# Tuning a helical minibinder against a C39 family peptidase

A loop tryptophan stands out on this face of the target, a C39 family peptidase from Chloroflexota, offering a broad ring in a site rich in acidic side chains. All structures and binding outcomes here come from computation, with nothing measured.

Target: MTLLNVLHWKQRQPADCLAACSAMVLQYLQVPFQYETLVELLETKFYGAAFSKIRKLETLGLHVSVGDWGGVQTLAQHLPTGLPILANVNTKELPYWNREASHVVLVIGLEANSIVVHDPAFDEMPKYIALQEFLLAWDEQYQQYGVIGLDQIEG

Starting binder: MIKLLQKFFKKYPINRKRFRALQETAEKNGIPISADNIRKLIMIAKDPDRYIKHHGKKKTNELLKKQGKKLLKALKIAIIEGKLQ

The predicted pose of the binder on its target:
């Protein structure tokens, strides 16, 4: 069981979910930022930002991993090292949503049968989601994920 | 097998309620298929070329051989019992 101490950040606009999740990670890593700069850096449009734009955070000197076909193993690999995971999901399969959207949430915890997320669209956080329901939502977006870290740790 | 699964999911598009119904139906009827394997078969049905590109044809065919009939059995029972409405 892993749960990271990430402070929640509410998105300022519906299109900002990627920027808001990025802000939560940068705040957690103690990297200074301006929210509006993140929105611009990620090339956020009125309809959102492409998930792959998270790579633009590399220009801030951060290490960014982006992939698809993630899974419980991906979460179990990164969370114990202190790194939250950005996940691209379809909200139709999230029990606390009332409409369908392509959306980004931040995975901050993993339990035996639950995923713990911060969702930037809501104020009441964190959300505990049944593992199989989260995985179904994540499947809808081909299990796209992102991990942002500091590039200063040598193994 | 893929085309048959695609026909079922075209009529019964997957969502949380139907996924839970399939899982419960499999459990109640002693069908040995895990939730993870149900999701994998759904993803194969959704986009088989993309699944094969990432996981390989051999692994995909093995999964279909081992698990496909189990999912079809659960689907048929769930439909007969009205659980996919």
């Amino acid at each position: 069981m892993t749960l990271l101490n990430v402070l929640h950040w509410k998105q300022r606009q519906p299109a900002d979910c990627l920027a808001a999740c990025s802000a939560m990670v940068l705040q957690y890593l103690q990297v200074p930022f301006q929210y509006e700069t993140l929105v611009e850096l990620l090339e956020t449009k009125f309809y959102g930002a492409a998930f792959s734009k998270i790579r633009k955070l590399e220009t801030l000197g951060l290490h960014v991993s982006v992939g698809d076909w993630g899974g419980v193993q991906t979460l179990a690999q990164h969370l114990p090292t202190g790194l939250p995971i950005l996940a691209n999901v379809n909200t139709k399969e999230l029990p606390y949503w009332n409409r369908e959207a392509s959306h980004v949430v931040l995975v901050i915890g993993l339990e035996a049968n639950s995923i713990v997320v911060h969702d930037p669209a809501f104020d009441e956080m964190p959300k505990y989601i049944a593992l199989q329901e989260f995985l179904l939502a994540w499947d809808e977006q081909y299990q796209q994920y992102g991990v942002i870290g500091l590039d200063q740790i040598e193994g | 097998m893929i085309k048959l699964l695609q026909k079922f999911f075209k009529k019964y598009p997957i969502n949380r309620k139907r996924f839970r119904a399939l899982q419960e139906t499999a459990e109640k009827n002693g069908i040995p298929i895990s939730a993870d394997n149900i999701r994998k078969l759904i993803m194969i049905a959704k986009d088989p070329d993309r699944y094969i590109k990432h996981h390989g044809k051999k692994k995909t065919n093995e999964l279909l051989k081992k698990q496909g009939k189990k999912l079809l059995k659960a689907l048929k029972i769930a439909i007969i019992e009205g659980k996919l409405q």

The 85-residue binder meets the target's acidic Q132–E140 stretch with helices 2 and 3, while helix 4 covers the tryptophan, W69. Mutations are always in the binder, and each mutant is built on and compared with the best design so far.

## 1. N15Y+R39I

Loop residue N15 only grazes target E93 and L136. R39, in helix 3, hydrogen-bonds to target Q132, rests against L135 and forms a salt bridge with D139. The pair is predicted to destabilize the complex severely, and no reliable binding mode emerges. Losing arginine's charge and reach is the likelier cause.

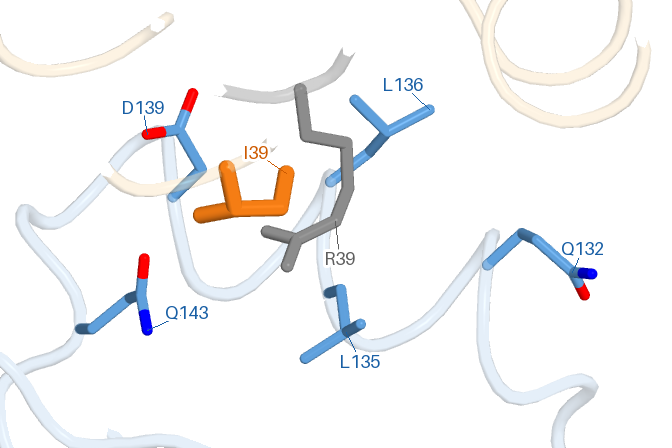
R39I near target Q132, L135 and D139, with the old side chain gray, the new one orange and target residues blue. Each close-up shows one of several predicted models, with close polar atoms joined by dashes; the description keeps to bonds found in a majority of the models.

## 2. R39N+H54L

R39, the partner of target D139, changes alongside helix 4's H54, which lies against target W69. Strong destabilization is predicted. The binder again has no dependable placement, perhaps because neutral asparagine cannot replace the salt bridge, though H54L may contribute.

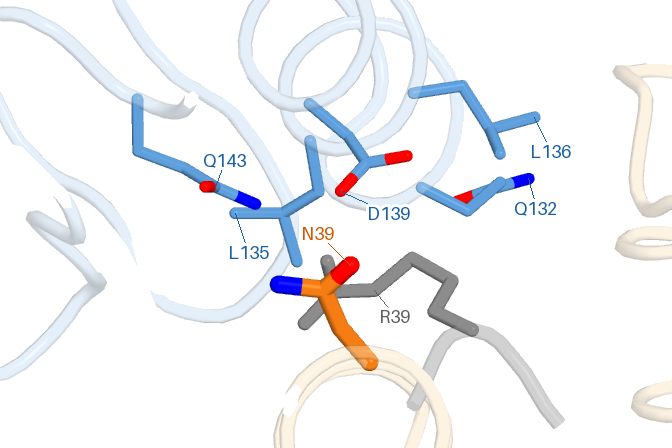
R39N beside target Q132, L135 and D139.

## 3. R20Y+L75I

R20 in helix 2 pairs with target E133, while L75 in helix 5 has no lasting target contact. This mutant is predicted to stabilize the complex, and both mutations carry forward. Y20 hydrogen-bonds to E133 and leans on it, and target Q132 now packs against binder F19 in place of A35. The ring's added packing plausibly outweighs the lost charge, but L75I is not tested separately.

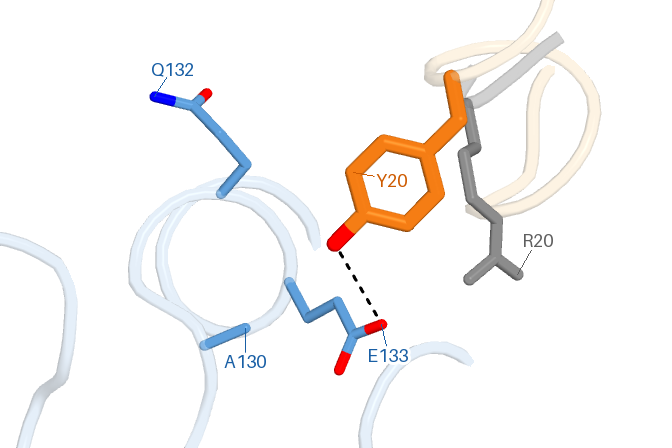
R20Y with target A130, Q132 and E133.

## 4. F19Y+H54Q

F19 in helix 2 sits against target Q132 and L136, and binder H54 against target W69. Together, the mutations are predicted to destabilize the complex greatly, leaving no trustworthy pose. A hydroxyl near leucine or poorer coverage of the tryptophan could be responsible.

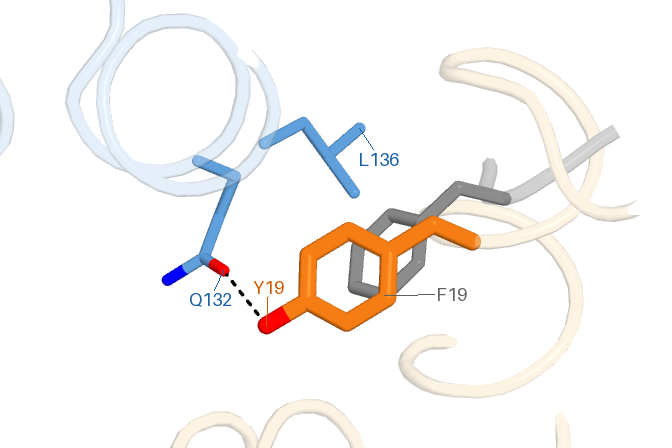
F19Y next to target Q132 and L136.

## 5. A35D+I42R

Both positions lie in helix 3, where A35 just brushes target Q132 and I42 makes no persistent contact. The prediction is a large stabilization, making this the best design so far. D35 packs against Q132 and R42 forms a salt bridge with target E140, although binder K46 loses its hydrogen bond to that residue's backbone. Another long, positive side chain facing the acidic helix probably explains much of the gain.

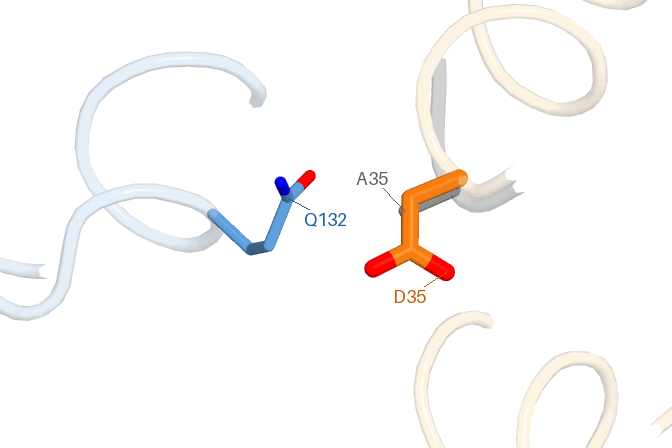
A35D alongside target Q132.

## 6. R39K+R50E

R39 now touches target L135 and L136 while pairing with D139. R50, in helix 4, pairs with target D68 and contacts W69 and Y142. These changes are predicted to destabilize the complex sharply, and the binder cannot be placed with confidence. Lysine may not reproduce arginine's flat, hydrogen-bonding tip, and glutamate may repel D68.

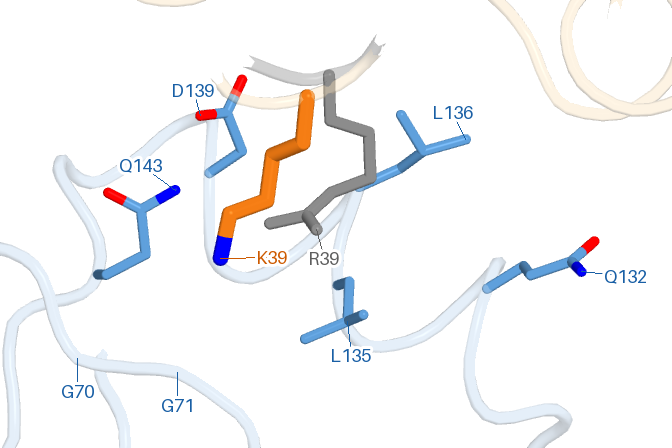
R39K among target L135, L136 and D139.

## 7. K46R+R50E

K46 in helix 3 pairs with target E140 and touches Y142, while binder R50 spans target D68, W69 and Y142. The mutant is predicted to destabilize the complex. R46 keeps the salt bridge and bonds to E140's backbone, but E50 retains only Y142, making the charge reversal the likely cost. Since a pose survives R50E here, R39K looks more suspect in mutant 6.

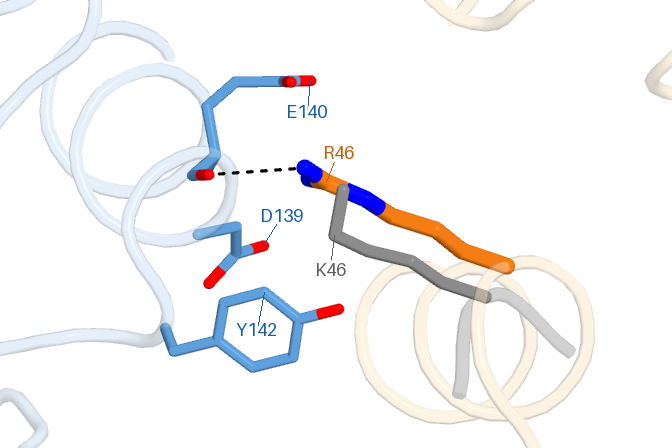
K46R with target D139, E140 and Y142.

## 8. Y20H+D35S

Y20 bonds to and packs against target E133, and D35 touches target Q132. Predicted stability is essentially unchanged, so Y20 and D35 stay. H20 preserves the hydrogen bond and S35 the packing, suggesting that neither tyrosine nor a negative charge at 35 is essential.

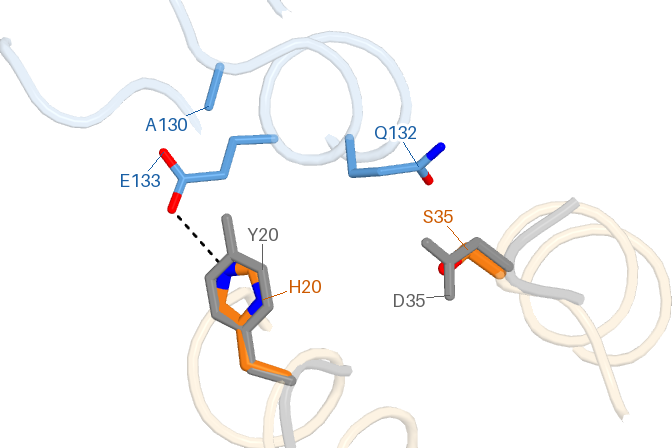
Y20H+D35S near target Q132 and E133.

## 9. N37S+R42L

In helix 3, N37 has no regular target partner, whereas R42 pairs with target E140. Destabilization is the predicted result. L42 merely skims target L136, and binder R16 loses a hydrogen bond to the backbone of target E93. The missing salt bridge is the simplest explanation.

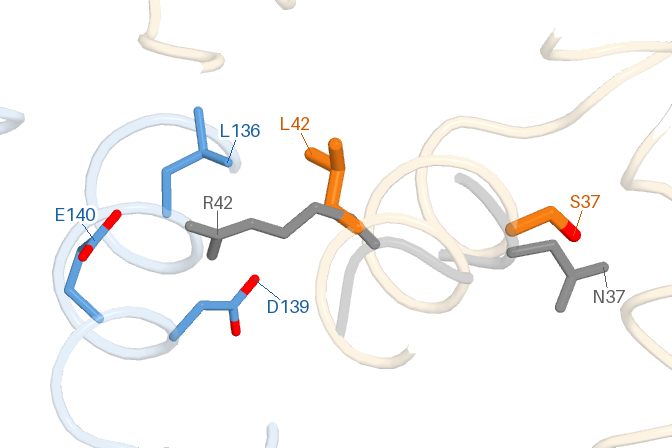
N37S+R42L with target L136, D139 and E140.

## 10. R16Y+F19Y

R16 in helix 2 hydrogen-bonds to the backbone of target K92 and E93 and contacts E133, while F19 rests on target Q132 and L136. The tyrosines are predicted to destabilize the complex. Y19 gains a hydrogen bond to Q132. Y16 keeps its own backbone bond to E93 but loses arginine's bonds to the target backbone, which may outweigh that gain.

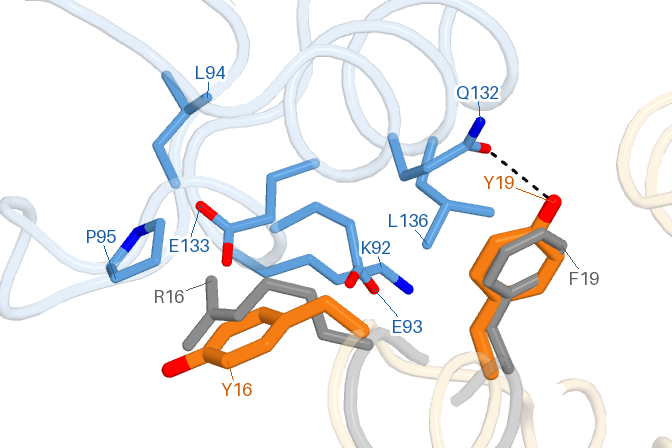
R16Y+F19Y around target K92, E93, Q132 and L136.

## 11. D47E+R50Q

Loop residue D47 hydrogen-bonds to target Y142, and R50 engages target D68, W69 and Y142. A large destabilization is predicted. E47 preserves the aspartate's contacts, but Q50 holds only W69, pointing to the lost salt bridge and tyrosine packing.

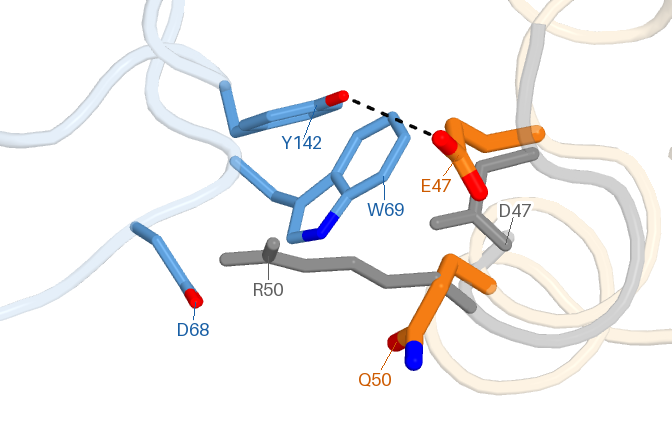
D47E+R50Q beside target D68, W69 and Y142.

## 12. R16H+D47Q

R16 reaches the target backbone at K92 and E93, and D47 bonds to target Y142. This combination is predicted to destabilize the complex strongly. H16 still bonds to E93 but no longer to the target backbone. Q47 keeps Y142, though binder K46 loses it. Histidine's shorter reach is a plausible cause, without clearing D47Q.

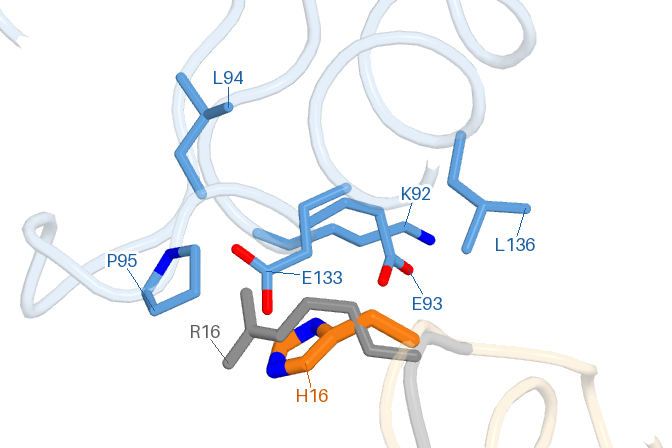
R16H near target K92, E93 and E133.

## 13. R42K+R50Y

These arginines form salt bridges with target E140 and D68, respectively. Replacing them is predicted to destabilize the complex markedly. K42 keeps its bridge, while Y50 hydrogen-bonds to D68 and packs against target W69 and Y142. Lost charge at 50 may matter, but the contacts don't fully explain so large a drop.

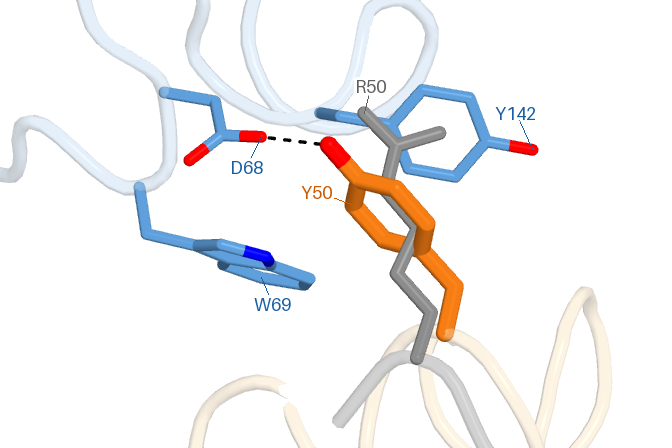
R50Y with target D68, W69 and Y142.

## 14. R39E+Y51I

R39 pairs with target D139, and Y51 in helix 4 lies on target W69. The complex is predicted to be greatly destabilized, with no credible bound arrangement. Glutamate probably repels D139, and removing the ring at 51 may add to the damage.

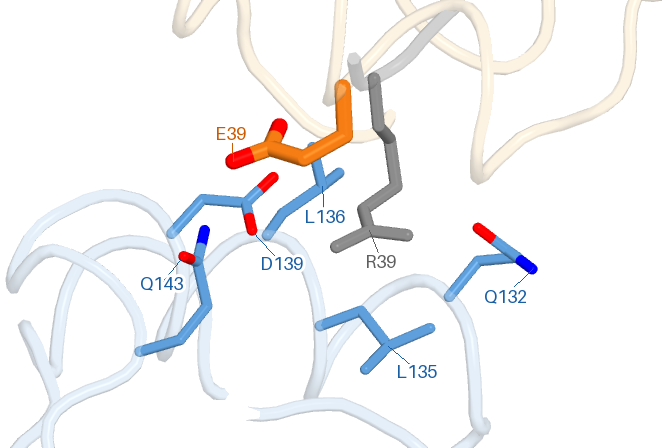
R39E, laid onto the earlier design's pose, near target Q132, L135 and D139.

## 15. R39K+K46Y

Along helix 3, R39 and K46 pair with target D139 and E140, respectively. The mutations are predicted to destabilize the complex severely, and the binder's position becomes uncertain. As in mutant 6, positive charge alone seems insufficient at 39, although K46Y also removes a charge.

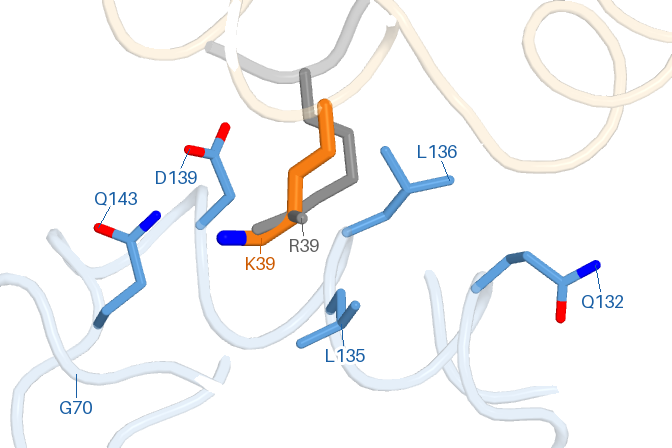
R39K beside target L135, L136 and D139.

## 16. F19Y+R42G

F19 contacts target Q132 and L136, and R42 pairs with target E140. Here the prediction is heavy destabilization. Y19 keeps its packing, but G42 has no stable contact. Glycine removes the salt bridge and may also loosen helix 3, which would fit a larger loss than with leucine.

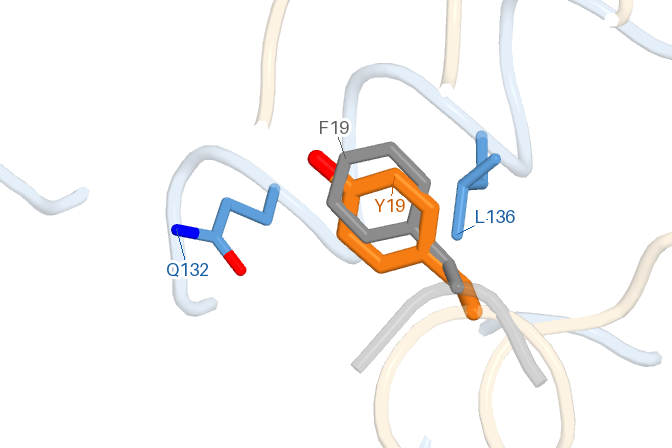
F19Y against target Q132 and L136.

## 17. F9L+Q23K

Neither F9 in helix 1 nor Q23 in helix 2 touches the target consistently. The mutant is predicted to stabilize the complex, and both mutations are kept. The new residues also stay off the interface. Elsewhere, binder R39 gains a hydrogen bond to target Q132, R42 packs against target L136 and bonds to its backbone, and R50 leaves target W69. Subtle helix repacking or extra positive charge might help, but the cause is unclear.

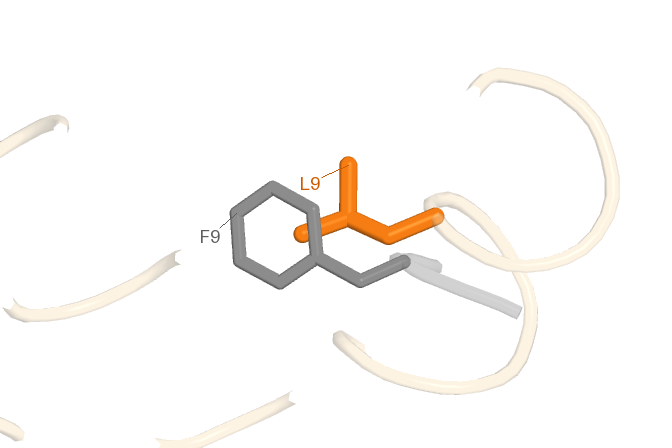
F9L, with no target residue close enough to draw.

## What the target wants

The overall best design is mutant 17, carrying F9L+R20Y+Q23K+A35D+I42R+L75I. Its interface is modelled confidently, and its complex is predicted to be far more stable than the starting one.

Final binder: MIKLLQKFLKKYPINRKRFYALKETAEKNGIPISDDNIRKLRMIAKDPDRYIKHHGKKKTNELLKKQGKKLLKAIKIAIIEGKLQ

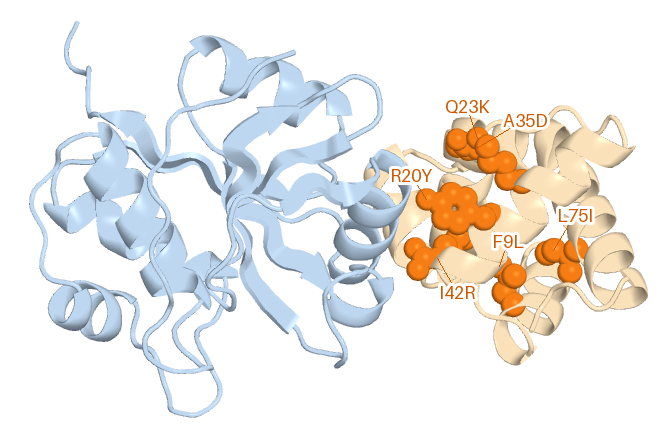
The final complex, with the target pale blue, the binder pale orange and side chains that differ from the start as orange spheres.

The predictions favor long, positive side chains facing the target's acids: binder R39 at target D139, R42 at D139 and E140, K46 at E140, and R50 at D68. They also favor arginine at 16, reaching the backbone of target E93.

Around these, the preferred design packs binder F19 on target L136, covers target W69 with M43, Y51, H54 and H55, and bonds D47 to target Y142. A hydrogen-bonding ring suits position 20, and a small polar residue suits 35.

Because the mutations come in pairs, individual roles remain inferences. Still, the predictions argue against replacing R39, even with lysine, removing the positive charge at 42 or 50, or putting a ring at 16. No mutant carrying F19Y improves the predicted binding either.